Biochemist: The target is a phasin domain-containing protein from Photobacterium: MKDKLVGIYTTYQLRGTLIQGCNRLENSISTDVRTAFDDYAIVAKDYILEGKRLLNEELSAVDVVEWETLLAKAGNHYKQKFNQLTLTELKQECQQLAREMTTINKQVIALKSQ

The starting design is a 74-residue minibinder: MDEIKKLFKSILRLLLMIFRFLIDDEEDKKKLVKDLKEVEKAVDNGDFSVKALVKFLMKLMKISLKNNDDDDDD

Here is the predicted structure of the unmutated complex.
Amino acid sequence: MKDKLVGIYTTYQLRGTLIQGCNRLENSISTDVRTAFDDYAIVAKDYILEGKRLLNEELSAVDVVEWETLLAKAGNHYKQKFNQLTLTELKQECQQLAREMTTINKQVIALKSQ
Amino acid sequence: MDEIKKLFKSILRLLLMIFRFLIDDEEDKKKLVKDLKEVEKAVDNGDFSVKALVKFLMKLMKISLKNNDDDDDD
């Protein structure tokens, strides 16, 4: 359970990067990505908060700083890679991203219903 | 229990989608796929910890960045 909650928190930490990677697309696709992650932040809120607590409990302060630094650097690299895609390639990737997050959101809702 | 495992497997698939873009080397990509399967198995067996998961993800982020500075130098 605890390790899986940290995975849920990690997905939340990456949301800004994943949304920003799709920002040069027009309206419908960039909005779908943003909406999927906004929904995730709402439906998974309690799991995200517990995952954050567990990560900060299990790691030393030094390791937390390294974690945050690596996330920021990887996030910038991801945005650079996405900026290099053609609009057609970017549309494909961002549509897939929105579909994966929609699946995750449905699974979070199903988990909460137990 | 099955619901949390399904959710985590979907999260691992999302992470695979992300890191296949970040990692340029084809051997590192193959290792990514193999390592993710081993993580999933370890999580299912209860053999995996928060520290182990974080160390794994930090390793992947370091691999994704190892050629970033080199690419800038080209």

How does it sit?

Structural biologist: Binder helix 1 runs along target Ile8, Ile104 and Tyr78, helix 2 touches target Lys4, and helix 3 covers target Val6, Trp67 and Leu70. These structures and all binding effects are computed, not measured, and may be mistaken.

Biochemist: Following L53F in helix 3, how does the binder compare with the start?

Structural biologist: It is predicted to bind better and becomes the incumbent. Leu53 meets target Val6; the ring also reaches Gly7, probably filling space left by glycine's missing side chain.

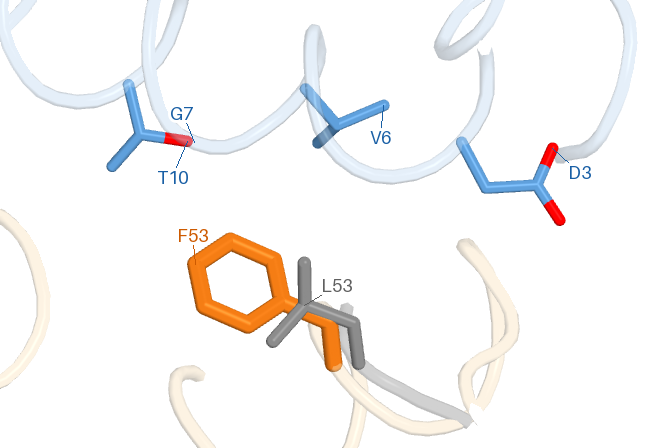
L53F by target Val6 and Gly7, with the old side chain gray, the new orange and target residues blue. Each close-up shows one of several predicted models, with close polar atoms joined by dashes; a bond that most other predictions lack is treated as absent in the text.

Biochemist: Could V54D cost it some grip?

Structural biologist: Yes, the modelled grip loosens. Valine lies against target Leu59 and Trp67. Aspartate loses Trp67, and its charge likely suits this greasy patch poorly.

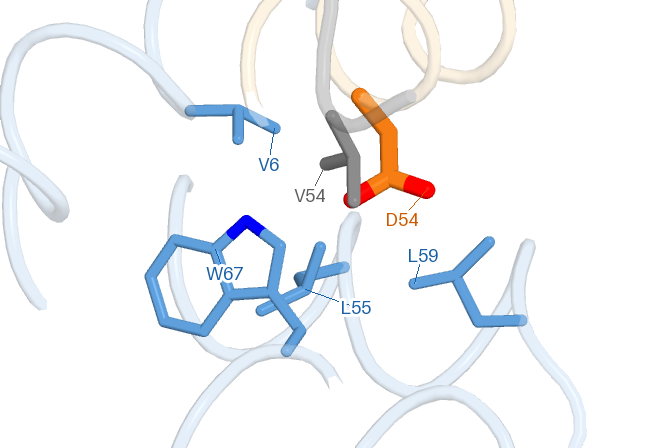
V54D by target Leu59 and Trp67.

Biochemist: Should I worry about L22F+V54N?

Structural biologist: Yes, binding is predicted to worsen. Phe22 adds target Ala74 to leucine's contacts with His77 and Tyr78, but Asn54 loses Trp67. That echoes aspartate, suggesting position 54 needs a hydrophobe, though neither mutation is isolated.

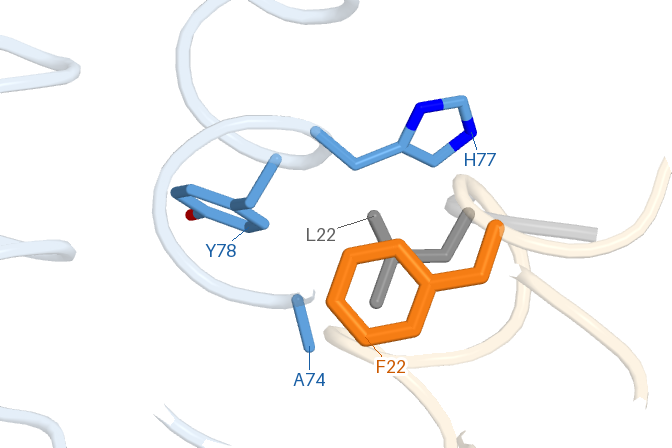
L22F by target Ala74, His77 and Tyr78.

Biochemist: How does I4L+L22N compare with the incumbent?

Structural biologist: Predicted binding is weaker. Leu4 keeps isoleucine's partners, target Met1, Lys4 and Leu111. Asn22 gains hydrogen bonds to the target backbone at Ala74 and Tyr78, perhaps too little to repay burying an amide, but either mutation could be responsible.

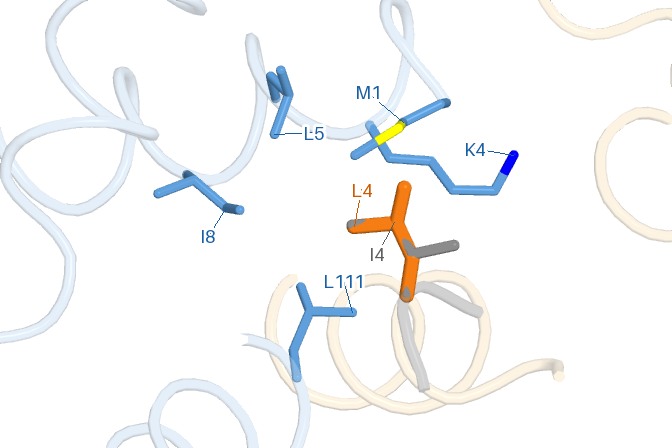
I4L by target Met1, Lys4 and Leu111.

Biochemist: Could F48V+L65V loosen its hold?

Structural biologist: Yes, in the prediction. Loop residue 48 keeps target Asp3 but loses Lys4, while residue 65 in helix 3 keeps target Lys73 but loses His77. Both valines may be too short.

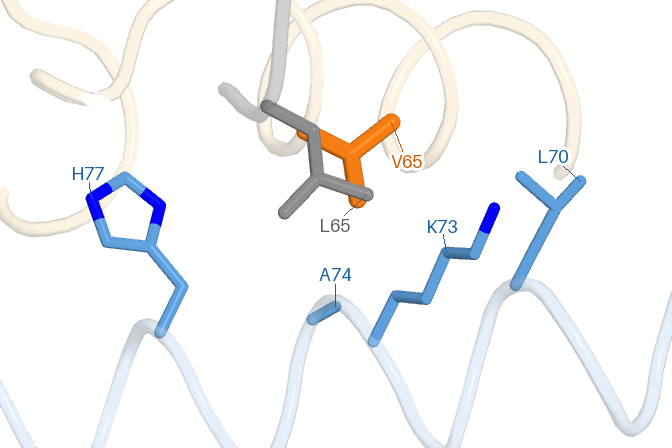
L65V by target Lys73 and His77.

Biochemist: Might K5L wreck binding?

Structural biologist: No, it seems to leave predicted binding alone. Lysine and leucine both merely graze target Lys4, so we keep the incumbent.

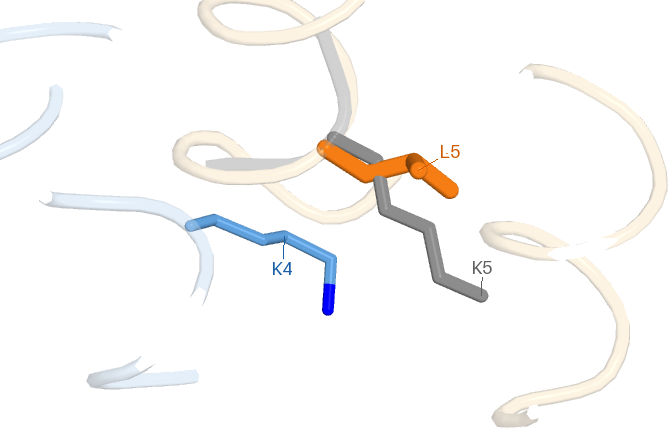
K5L by target Lys4.

Biochemist: Where does V43L in helix 2 leave us?

Structural biologist: With comparable predicted binding. Either side chain rests against target Lys4, and the extra carbon apparently adds little.

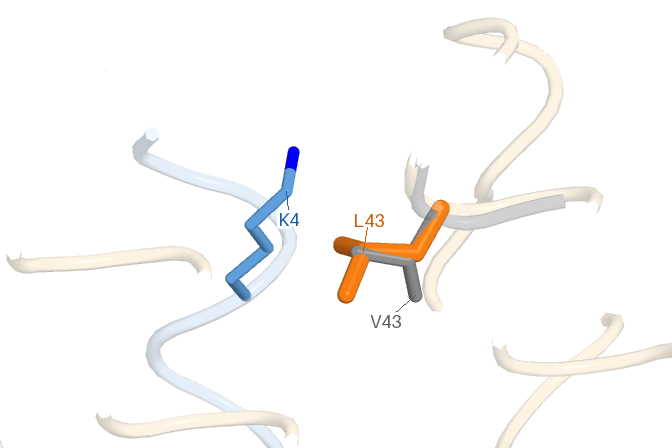
V43L by target Lys4.

Biochemist: Could I11E+L15F cost any grip?

Structural biologist: No, the computed grip holds. Ile11 contacts target Gly7 and Ile8; glutamate loses Gly7 but hydrogen-bonds to Thr11, Tyr40 and the Ile8 backbone, plausibly offsetting its burial. Phe15 settles against target Thr10 and Leu14, which leucine hardly reaches.

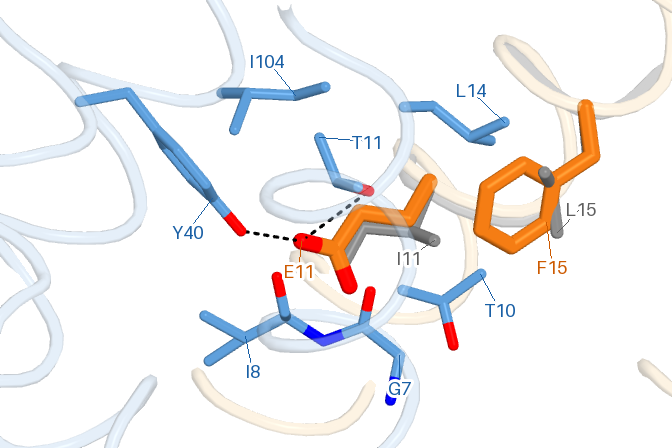
I11E+L15F by target Ile8, Thr10, Thr11, Leu14 and Tyr40.

Biochemist: Is I11N cause for concern?

Structural biologist: No, predicted binding barely moves. Asparagine keeps target Gly7 and hydrogen-bonds to Thr11 and the Ile8 backbone. This site seems to accept polar groups that find partners.

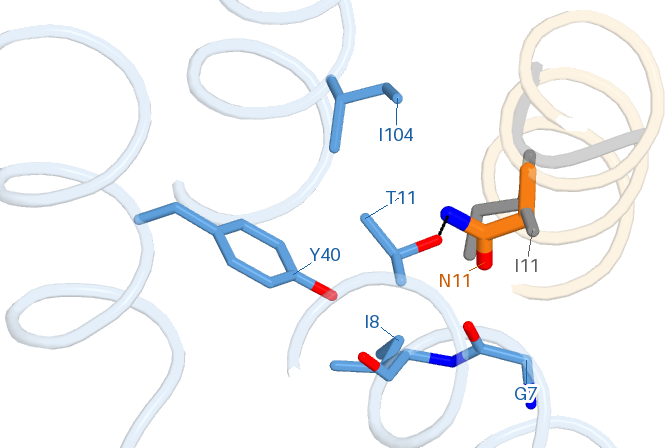
I11N by target Gly7, Ile8 and Thr11.

Biochemist: How does the L7F variant compare?

Structural biologist: It is predicted to bind far worse. Leu7 nestles among target Ile8, Ile104, Gln107 and Val108. The ring trades Gln107 for Leu111, and binder Ile11 loses target Ile8. I infer crowding, though the contacts alone don't explain so large a drop.

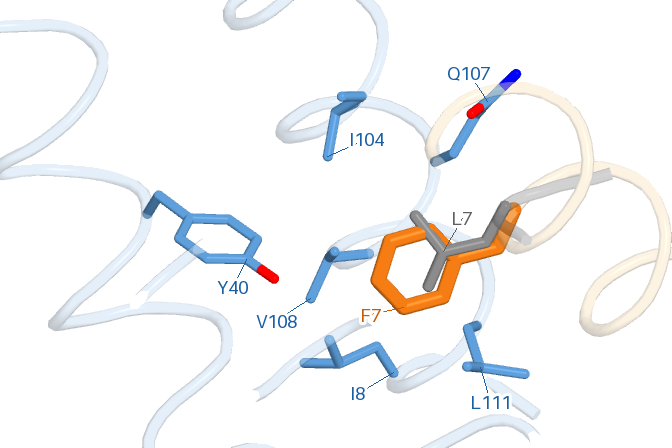
L7F among target Ile8, Ile104, Gln107, Val108 and Leu111.

Biochemist: Could I18Y+M61K weaken the grip?

Structural biologist: Yes, the modelled grip slackens. Tyr18 keeps target Tyr78, trades Leu18 for Leu14 and Ala74, and hydrogen-bonds to the Gly75 backbone. Lys61 forms a salt bridge with target Glu66 but abandons methionine's contacts with Trp67, Leu71 and Ala74. That lost hydrophobic cover is a plausible, unisolated cause.

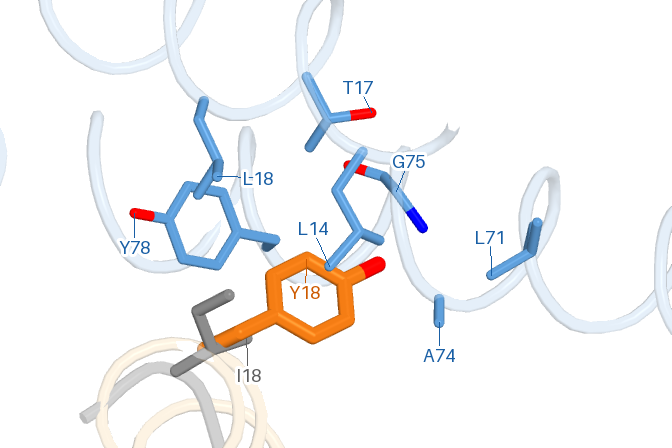
I18Y by target Leu14, Leu18, Ala74, Gly75 and Tyr78.

Biochemist: Should F21E worry me?

Structural biologist: No, predicted binding is about the same. Glutamate keeps target Phe82, loses Lys81 and Leu85, and approaches the like-charged Glu93. The contacts don't explain this tolerance.

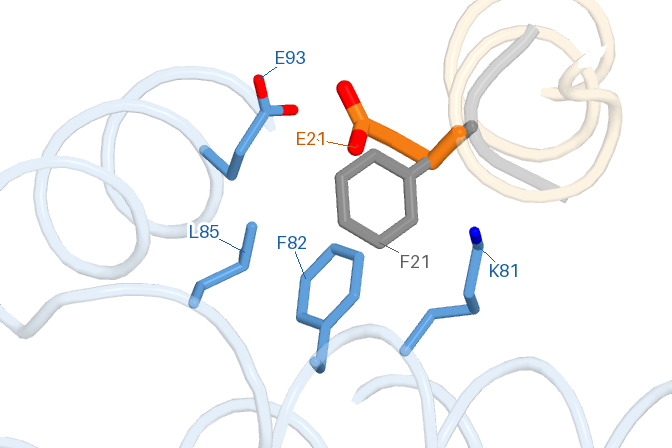
F21E by target Lys81, Phe82, Leu85 and Glu93.

Biochemist: How does L15E+K62L measure up?

Structural biologist: It is expected to bind comparably. Residue 15 stays marginal near target Leu14. Leu62 retains target Leu70 but gives up lysine's salt bridge to Glu66, which therefore looks dispensable.

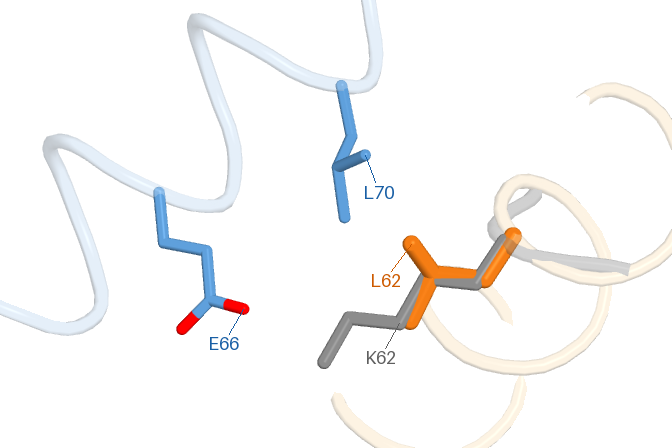
K62L by target Glu66 and Leu70.

Biochemist: Could K5M+L7V cost some grip?

Structural biologist: No, the predicted grip tightens, making this the incumbent. Met5 rests against target Lys4, which lysine only brushed. Val7 keeps target Ile8, Gln107 and Val108 but releases Ile104, which binder Ser10 now touches. A smaller residue may let helix 1 settle, consistent with phenylalanine's result, but credit belongs to the pair.

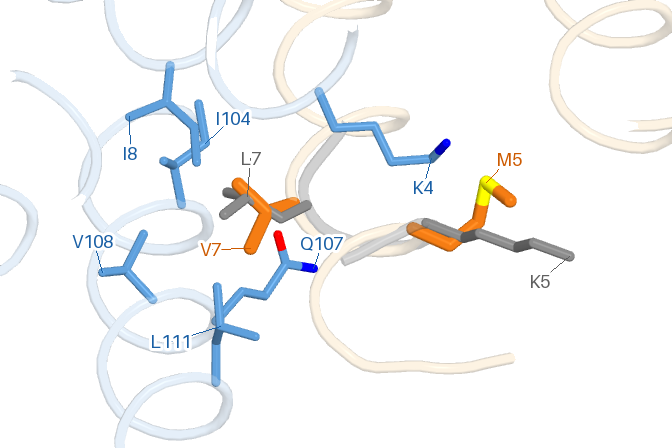
K5M+L7V by target Lys4, Ile8, Gln107 and Val108.

Biochemist: Might K6S spoil things?

Structural biologist: Yes, binding is predicted to suffer. Both residues only skim target Gln107, so the contacts offer no explanation.

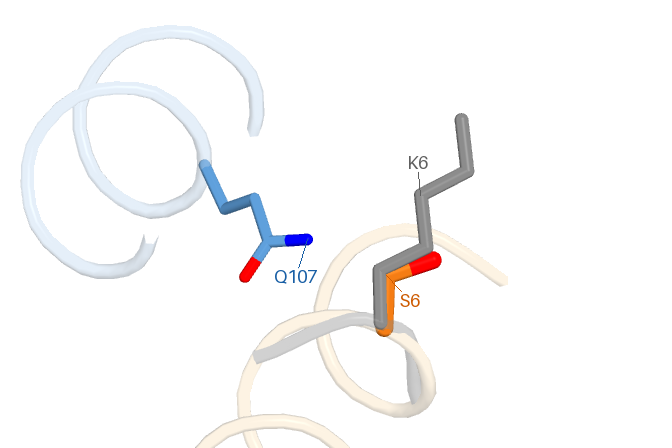
K6S by target Gln107.

Biochemist: How does S10G+M17I compare with the incumbent?

Structural biologist: About equal in predicted binding. Gly10 loses serine's hydrogen bond to target Gln107 and most contact with Ile104. Ile17 keeps methionine's partners, target Gln96 and Leu97, and adds Glu100. Loss and gain may cancel.

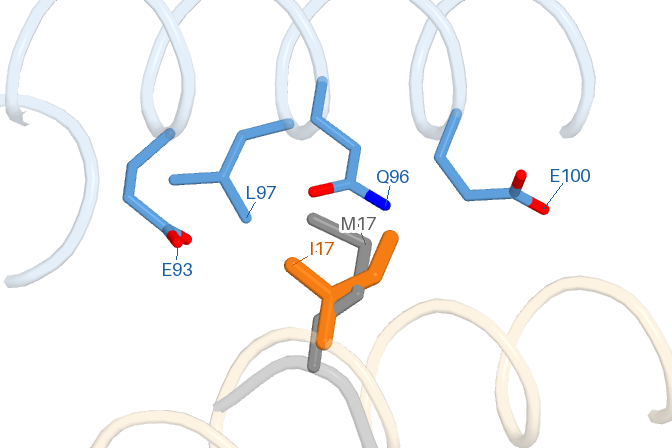
M17I by target Gln96, Leu97 and Glu100.

Biochemist: Could E3P+V43S loosen the hold?

Structural biologist: No, the computed hold strengthens, and both mutations stay. Pro3 keeps target Leu111 and Gln114 while losing Ala110; proline often suits a helix's first turn. Val43 scarcely reaches target Asp3 and Lys4 in the incumbent, whereas serine hydrogen-bonds to both. Either mutation could drive the gain.

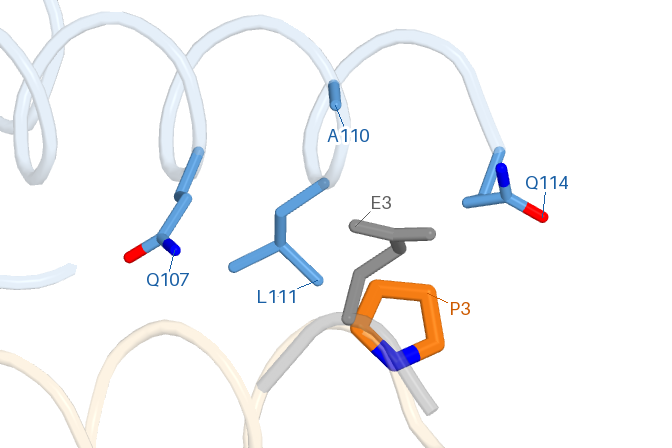
E3P by target Ala110, Leu111 and Gln114.

Biochemist: Which design is best overall?

Structural biologist: That one, carrying E3P+K5M+L7V+V43S+L53F. It is predicted to bind far better than the start, with a confidently modelled interface: MDPIMKVFKSILRLLLMIFRFLIDDEEDKKKLVKDLKEVEKASDNGDFSVKAFVKFLMKLMKISLKNNDDDDDD

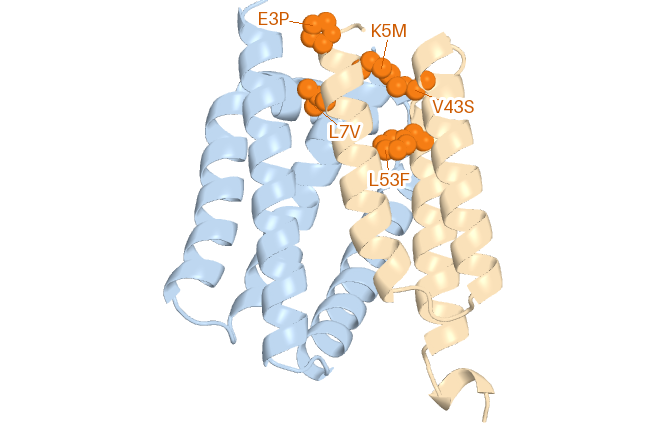
The final complex, target pale blue and binder pale orange, with side chains that differ from the start as orange spheres.

Biochemist: So what does this target want?

Structural biologist: The predictions favor hydrophobic contact along binder helices 1 and 3: a compact aliphatic residue at 7 against target Ile8 and Val108, phenylalanine at 53 over target Val6 and Gly7, and valine at 54 against target Trp67. Paired mutations suggest, less firmly, keeping binder Ile18, Leu22, Phe48, Met61 and Leu65. They also favor Met5 alongside Val7, and Pro3 alongside a Ser43 that hydrogen-bonds to target Asp3 and Lys4.

Binder positions 11, 15, 21 and 62 appear tolerant. The predictions argue against a bulky ring at 7, serine at 6, and polar replacements at 54 or, more tentatively, 22 and 61, even where these bring a new hydrogen bond or salt bridge.